# Editing a nanobody against the thioesterase FadM

The target was the long-chain acyl-CoA thioesterase FadM: MPFRTEIKVRGYHLDLYGHVNNARYLEFLEEARWGMMESHGDLPWFMQQRYALVVSRIDINYRRPATMGDVIVVETEMARLEERACIVAQRIVRADNGKVVAEAEVTIAVVHPQTPGALAMTGEIADRFNALAQAAQA

The starting binder was a nanobody of 116 residues: QLQLVESGGGLVQAGGSLRLSCTASGSSYGLGWFRQGPGKEREFVAYISGRSGSTYYADSVKGRFTISRDNAKNTLYLQMNSLKSEDTAVYYCAADVNGYFLLDVWGKGTRVTVSS

The predicted pose of the binder on its target:
């Protein structure tokens, strides 16, 4: 079961058409990823190692609008590891009927202040992200 | 430029308590404490999220140390109880200014010495 974050749509989320602004969905995705990392991500270890988690790409598709008063759920899970990134799959669904509002793949790199470029997704780094994938199955 | 100033360090007997403070000049995505003991590498101690207020601790201090903040005073605290000689270190306040879960702005530190 993916990590789930419930969001109530408020008036300040809306654009001129009365629908959630496209940039607000990115903020909902971020809130959900923060929640996942805070719950399951072993933040003390990342902070000890001085590993920063940086979003390098978001590929998002907007399927249906959401409007004031809607309850939406951001579903977040580890999709796969690549050589130097992890891919987080996220879907935003309506709580009342499960219909998809938006879906995305978010590319996250791990960097260290003293090392150029993204670190390889191996060893203890990969272990932490694989543990996130296993926590989502529970 | 975010600035962090620690205070409250000193000499304390084993089993005793001490509270560290850190005044921040601005906001951040989160605040925390590191420490560096004699001849040792810097060690993560505790973190409090600026977004959720959730707290996180190194295993070596769980149950003994409590991190908290006072938003009105823009001050971070570390309550250290049941102190042990291995807690002797320079304690650094640190901040995540970019939201990457990296504490990348640091204070100058405050020394804590735990005597037996």
């Amino acid at each position: 079961m993916p990590f789930r974050t419930e969001i109530k749509v408020r008036g300040y989320h809306l654009d001129l058409y009365g629908h959630v602004n496209n940039a607000r969905y990115l903020e909902f995705l971020e809130e959900a990823r923060w929640g996942m990392m805070e719950s399951h991500g072993d933040l003390p270890w990342f902070m000890q190692q001085r590993y920063a988690l940086v979003v390098s790409r978001i590929d998002i598709n907007y399927r249906r609008p959401a409007t004031m008063g809607d309850v939406i759920v951001v579903e977040t899970e580890m999709a796969r590891l690549e050589e130097r990134a992890c891919i987080v799959a996220q879907r935003i669904v309506r709580a009342d009927n499960g219909k998809v509002v938006a879906e995305a793949e978010v590319t996250i790199a791990v960097v260290h202040p003293q090392t150029p470029g993204a670190l390889a997704m191996t060893g203890e780094i990969a272990d932490r992200f694989n543990a996130l994938a296993q926590a989502a199955q529970a | 430029q975010l600035q962090l100033v620690e205070s409250g360090g000193g000499l304390v007997q084993a089993g005793g308590s001490l509270r560290l403070s850190c005044t921040a000049s601005g906001s951040s995505y989160g605040l925390g404490w590191f420490r560096q003991g004699p001849g040792k590498e810097r060690e993560f101690v505790a973190y409090i999220s600026g977004r959720s207020g959730s707290t996180y601790y190194a295993d070596s201090v769980k149950g003994r140390f409590t991190i908290s903040r006072d938003n009105a005073k823009n001050t971070l605290y570390l309550q250290m109880n049941s102190l042990k000689s291995e807690d002797t270190a320079v304690y650094y306040c640190a901040a995540d200014v970019n939201g990457y879960f990296l504490l990348d702005v640091w204070g100058k530190g405050t020394r804590v010495t735990v005597s037996s």

The site on FadM had a helical part, where the acidic Glu30, Glu31 and Glu38 accompanied the nonpolar Trp34, Met37, Leu43, Pro44 and Met47. It continued past Gln48 to the loop residues Arg50 and Pro113 and a strand carrying Ala52, Leu53 and Val54. The nanobody met this surface with framework residues and its three binding loops, CDR1 to CDR3. Residues are numbered sequentially along each chain, not by an antibody scheme.

Nothing here was measured: the structures were computed, and every effect on binding was judged from a prediction of the interface. Each variant was made from, and compared with, the best design so far, called the parent.

## Variant 1: V97T

The CDR3 edit V97T was predicted to impair binding severely. Val97 had made no consistent contact with FadM, yet the variant could not be placed on the target with confidence. Threonine has nearly the shape of valine but replaces a methyl group with a hydroxyl. The added polarity may have disturbed the loop's own packing, though the target contacts offered no explanation.

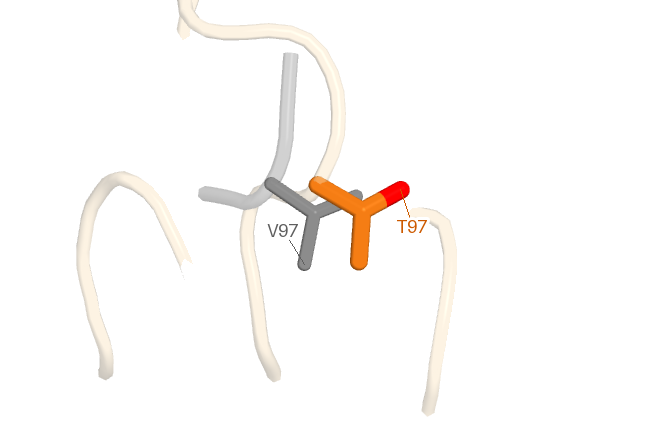
V97T is shown with the old side chain gray and the new one orange; target residues, blue in close-ups, were too distant to draw here. In every panel, a dashed line is a polar contact in that particular model; the description keeps to bonds found in a majority of the models.

## Variant 2: S49N

S49N, in CDR2, was predicted to impair binding greatly. Ser49 had formed a hydrogen bond to the target's Glu38, whereas the asparagine variant had no reliable binding pose. Asparagine can also donate hydrogen bonds, so the likely difficulty was geometric: its longer amide may not have fitted where a small hydroxyl reached the carboxylate.

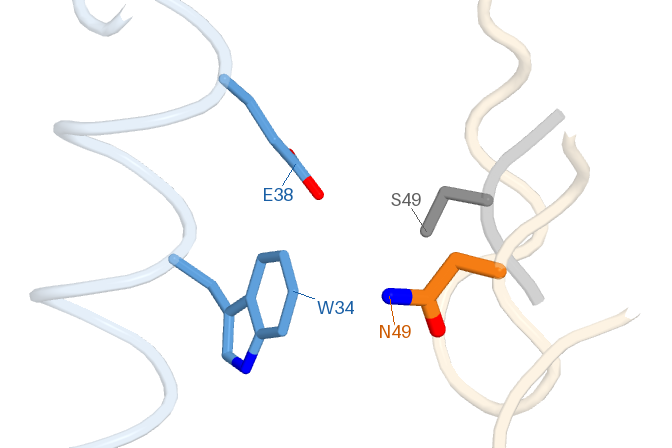
S49N is shown beside FadM Trp34 and Glu38.

## Variant 3: R51S

The CDR2 edit R51S was expected to impair binding by a wide margin. In the parent, Arg51 formed a salt bridge with FadM Glu31 and lay against Trp34 of the same helix. Serine has neither the charge for the first role nor the reach for the second, which probably explained why the modelled complex became uncertain.

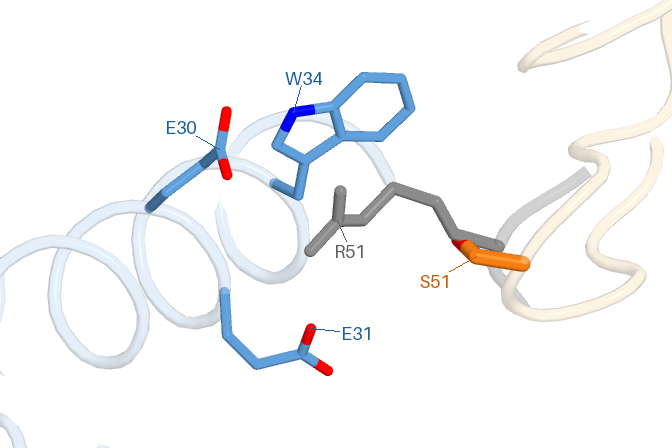
The R51S variant is laid onto the parent's pose, with FadM Glu30, Glu31 and Trp34.

## Variant 4: Y29I

In CDR1, Y29I was predicted to impair binding sharply. Tyr29 had rested against the target's Trp34, and with isoleucine no dependable pose emerged. Hydrophobicity alone was apparently insufficient. A short, branched side chain may have been a poor substitute for a flat ring against the broad indole of tryptophan.

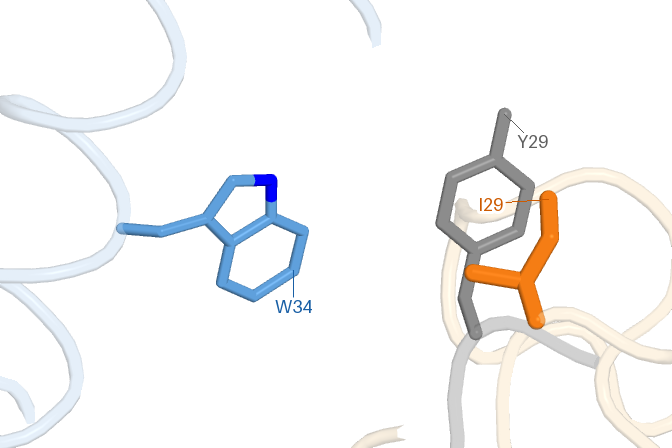
Y29I is shown next to FadM Trp34.

## Variant 5: Y100M

A large impairment of binding was predicted for Y100M, in CDR3. Tyr100 had touched Ala52 and Val54 on the target strand, while its backbone formed a hydrogen bond with that of FadM Leu53. The methionine variant had no convincing placement. Methionine retains the same backbone groups, so any harm to that bond would have been indirect, perhaps through a change in loop conformation.

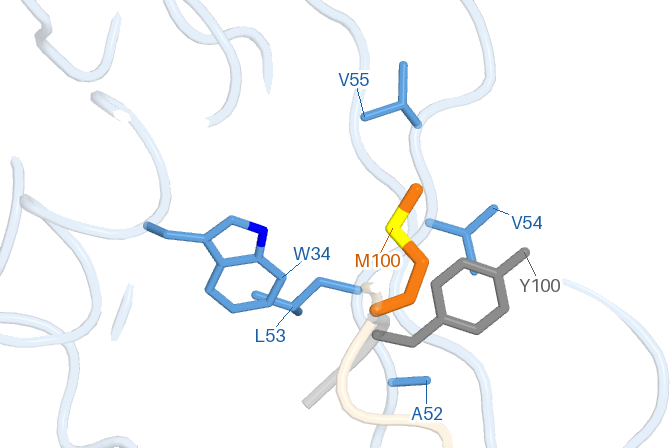
Y100M is shown with FadM Trp34, Ala52, Leu53, Val54 and Val55.

## Variant 6: D104Y

D104Y, near the end of CDR3, was predicted to impair binding heavily. Asp104 had no steady partner on FadM, so lost contacts could not explain why the variant's pose was unresolved. The aspartate may have supported the shape of the loop, or the bulky ring may have crowded neighbouring residues.

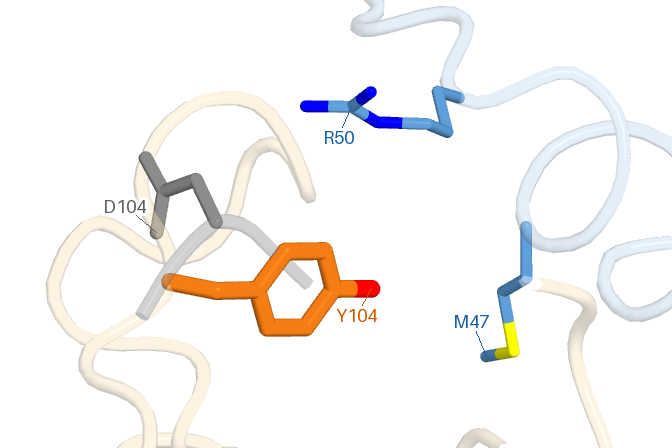
D104Y is shown with FadM Met47 and Arg50.

## Variant 7: L102V

Shortening a CDR3 side chain with L102V was predicted to impair binding. Leu102 had packed against the target's Arg50, Ala52 and Pro113. Valine kept the first two contacts but no longer reached Pro113, and the binder's neighbouring Leu103 lost its backbone hydrogen bond to Arg50. Leucine's extra carbon thus seemed to help both in spanning this surface and in seating the adjacent backbone.

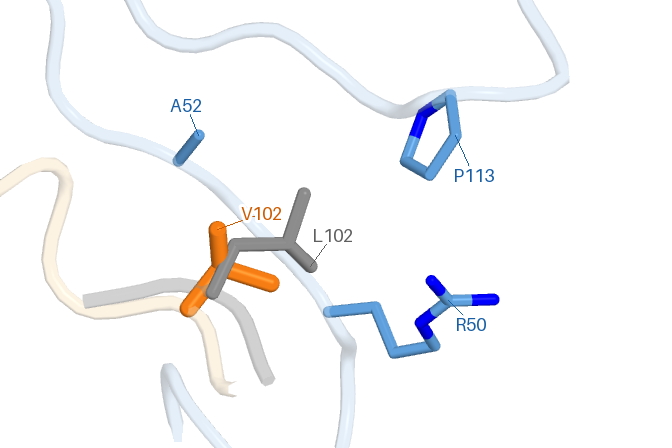
L102V is shown among FadM Arg50, Ala52 and Pro113.

## Variant 8: Y56R

Y56R, at the far edge of CDR2, was computed to impair binding severely. Tyr56 had formed a hydrogen bond to the backbone of FadM Glu38 and packed against that residue, Leu43 and Pro44. Arginine left the complex without a trustworthy pose. Although it can donate hydrogen bonds, its flexible, charged side chain probably suited the nonpolar patch less well than a rigid ring. The starting design remained the parent.

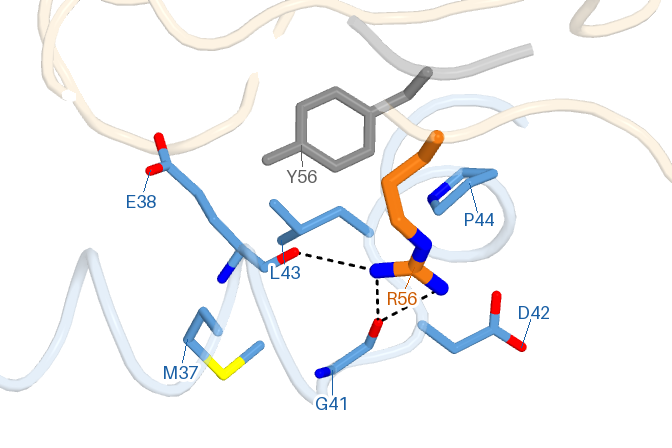
Y56R is shown with FadM residues including Met37, Glu38, Leu43 and Pro44.

## Variant 9: F101W

The CDR3 edit F101W was predicted to improve binding. Phe101 had sat among the target's Trp34, Met37, Leu43, Met47 and Leu53, a hydrophobic cluster spanning the helical region and the strand. Tryptophan touched the same residues. With no new partner gained, the likeliest explanation was that the larger ring system filled the existing space more completely. This variant became the parent.

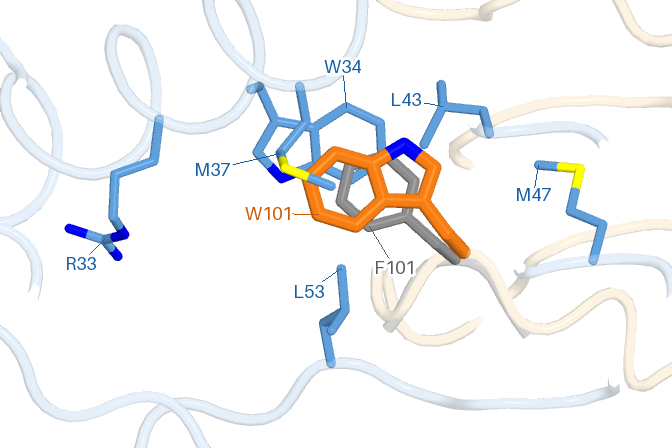
F101W is shown with FadM Arg33, Trp34, Met37, Leu43, Met47 and Leu53.

## Variant 10: Y47L

Made in the Trp101 parent, Y47L was predicted to impair binding greatly. The binder's Tyr47, where the framework enters CDR2, had lain against FadM Met47, and the leucine variant could not be positioned reliably. Aromatic rings pair well with methionine's polarizable sulfur, and the smaller leucine may have failed to reproduce that fit. The edit was dropped.

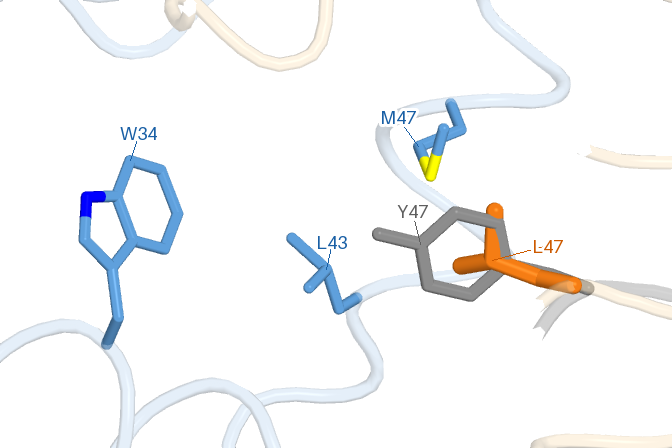
Y47L is shown near FadM Trp34, Leu43 and Met47.

## Variant 11: S52Y

For S52Y, in CDR2, the prediction was a large impairment of binding. Ser52 had formed a hydrogen bond to FadM Glu38. Tyrosine gave this up and settled against the target's Glu31 and Trp34. Meanwhile, the binder's Arg51 lost its packing against Trp34, and its Leu103 lost contact with FadM Met47. The new ring appeared to displace interactions worth more than those it added, and Ser52 was retained.

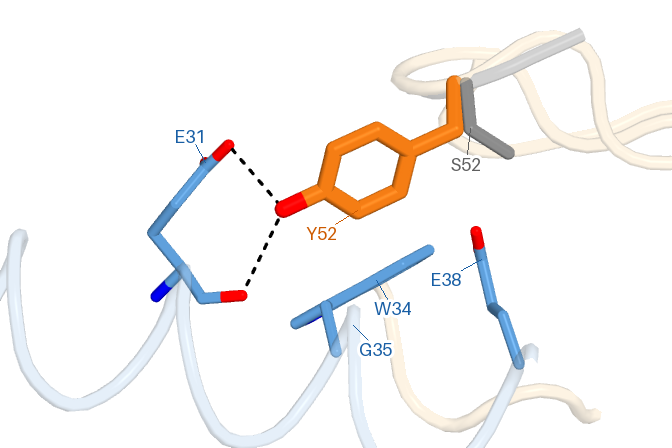
S52Y is shown with FadM Glu31, Trp34, Gly35 and Glu38.

## Variant 12: Y100N

In CDR3, Y100N was predicted to improve binding. Asparagine kept tyrosine's contact with FadM Ala52 and the backbone hydrogen bond with Leu53, while giving up the contact with Val54. The aromatic ring was therefore dispensable in this parent.

The contacts did not explain the gain, or why methionine had fared so differently. A compact polar residue may have favored the backbone shape that paired with the strand, although methionine had been tried beside Phe101 and asparagine beside Trp101. The new parent carried Y100N and F101W.

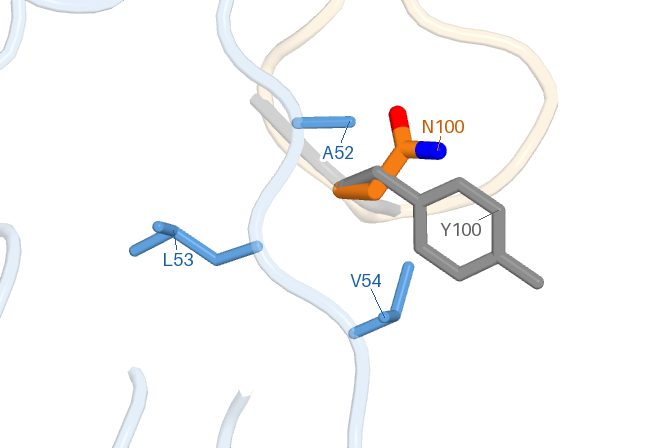
Y100N is shown alongside FadM Ala52, Leu53 and Val54.

## Variant 13: Y47L

Repeated in the parent containing Asn100, Y47L was again predicted to impair binding severely. Tyr47 had still been in contact with FadM Met47, and leucine again left the pose uncertain. The same result in two backgrounds strengthened the inference that this position depended on tyrosine's size or aromatic character. The parent was unchanged.

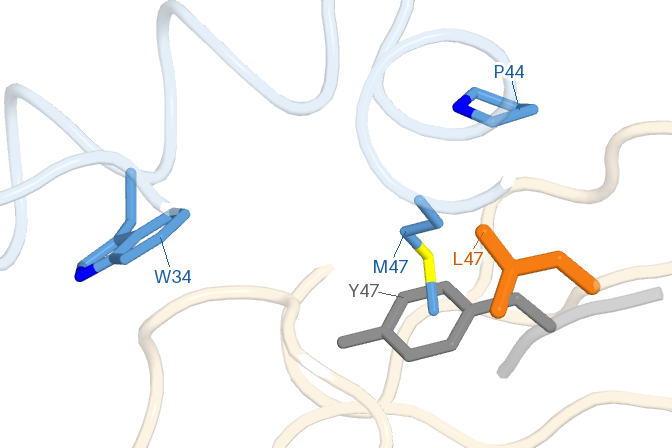
Y47L is shown with FadM Trp34, Pro44 and Met47.

## Variant 14: S54K

The CDR2 edit S54K was expected to improve binding. Ser54 had only grazed the target's Glu38, whereas lysine lay against that residue and formed a hydrogen bond to its backbone. The longer side chain probably bridged a gap that serine could not. Its positive charge may also have suited the acidic helix, although no salt bridge was modelled for it. S54K joined the two edits already in the parent.

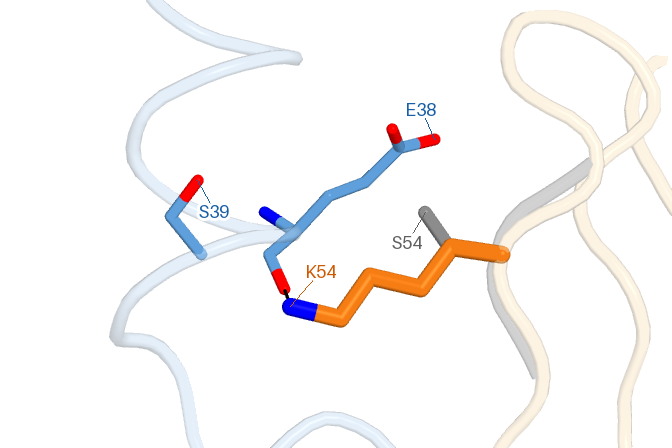
S54K is shown beside FadM Glu38 and Ser39.

## Variant 15: L102Y

Enlarging a CDR3 side chain with L102Y was predicted to impair binding. Tyrosine kept leucine's contacts with FadM Arg50, Ala52 and Pro113 and added a hydrogen bond to Arg50, which the binder's Trp106 now touched as well. However, the binder's Leu103 no longer packed against FadM Met47. Both valine and tyrosine at position 102 had thus cost Leu103 an interaction, suggesting that leucine's size and shape held this stretch in place. The edit was not kept.

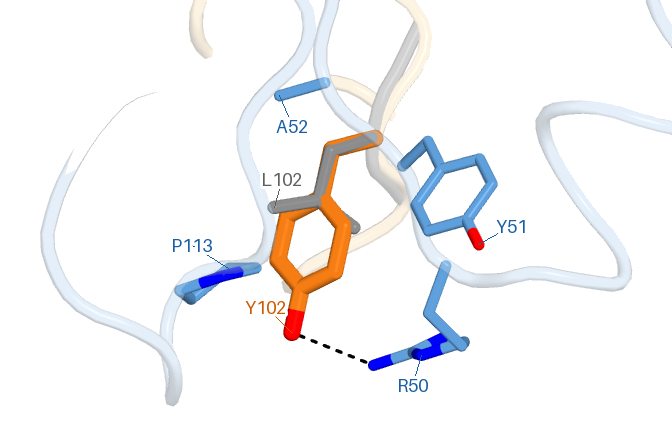
L102Y is shown with FadM Arg50, Tyr51, Ala52 and Pro113.

## The design with S54K, Y100N and F101W

Variant 14 was the best design overall, and its three edits together were predicted to improve binding greatly over the start.

Its sequence was: QLQLVESGGGLVQAGGSLRLSCTASGSSYGLGWFRQGPGKEREFVAYISGRSGKTYYADSVKGRFTISRDNAKNTLYLQMNSLKSEDTAVYYCAADVNGNWLLDVWGKGTRVTVSS

Its interface was modelled with confidence and preserved most of the starting contacts. The binder's Arg51 now formed salt bridges with both Glu30 and Glu31 of FadM. The target's Met47 was no longer a partner of position 101, but it had gained a contact with the binder's Phe34.

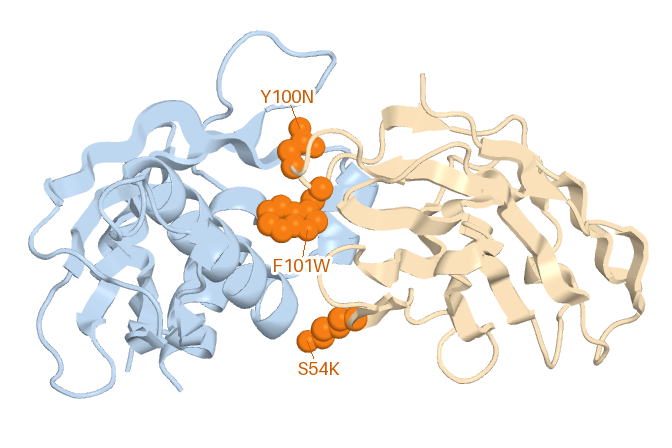
The whole final complex is shown with FadM pale blue, the nanobody pale orange and the side chains that differ from the start as orange spheres.

## What FadM wanted from a binder

The predictions favored aromatic side chains over the target's nonpolar helical surface. The binder's Tyr29 met Trp34, its Tyr47 met Met47, and its Tyr56 covered Leu43 and Pro44, while tryptophan was preferred to phenylalanine at position 101. Along the acidic helix, they favored small hydrogen bond donors at binder positions 49 and 52, with long, basic side chains at 51 and 54. At the strand, they favored asparagine at binder position 100, its backbone paired with FadM Leu53, and leucine at 102, which left the contacts of Leu103 intact.

The predictions argued against nonaromatic replacements at binder positions 29, 47 and 56, larger residues at 49 and 52, shortening Arg51, methionine at 100 and resizing Leu102, though only one or two alternatives were tried at each. They also favored keeping the binder's Val97 and Asp104, where edits were costly even though neither residue had a steady contact with FadM.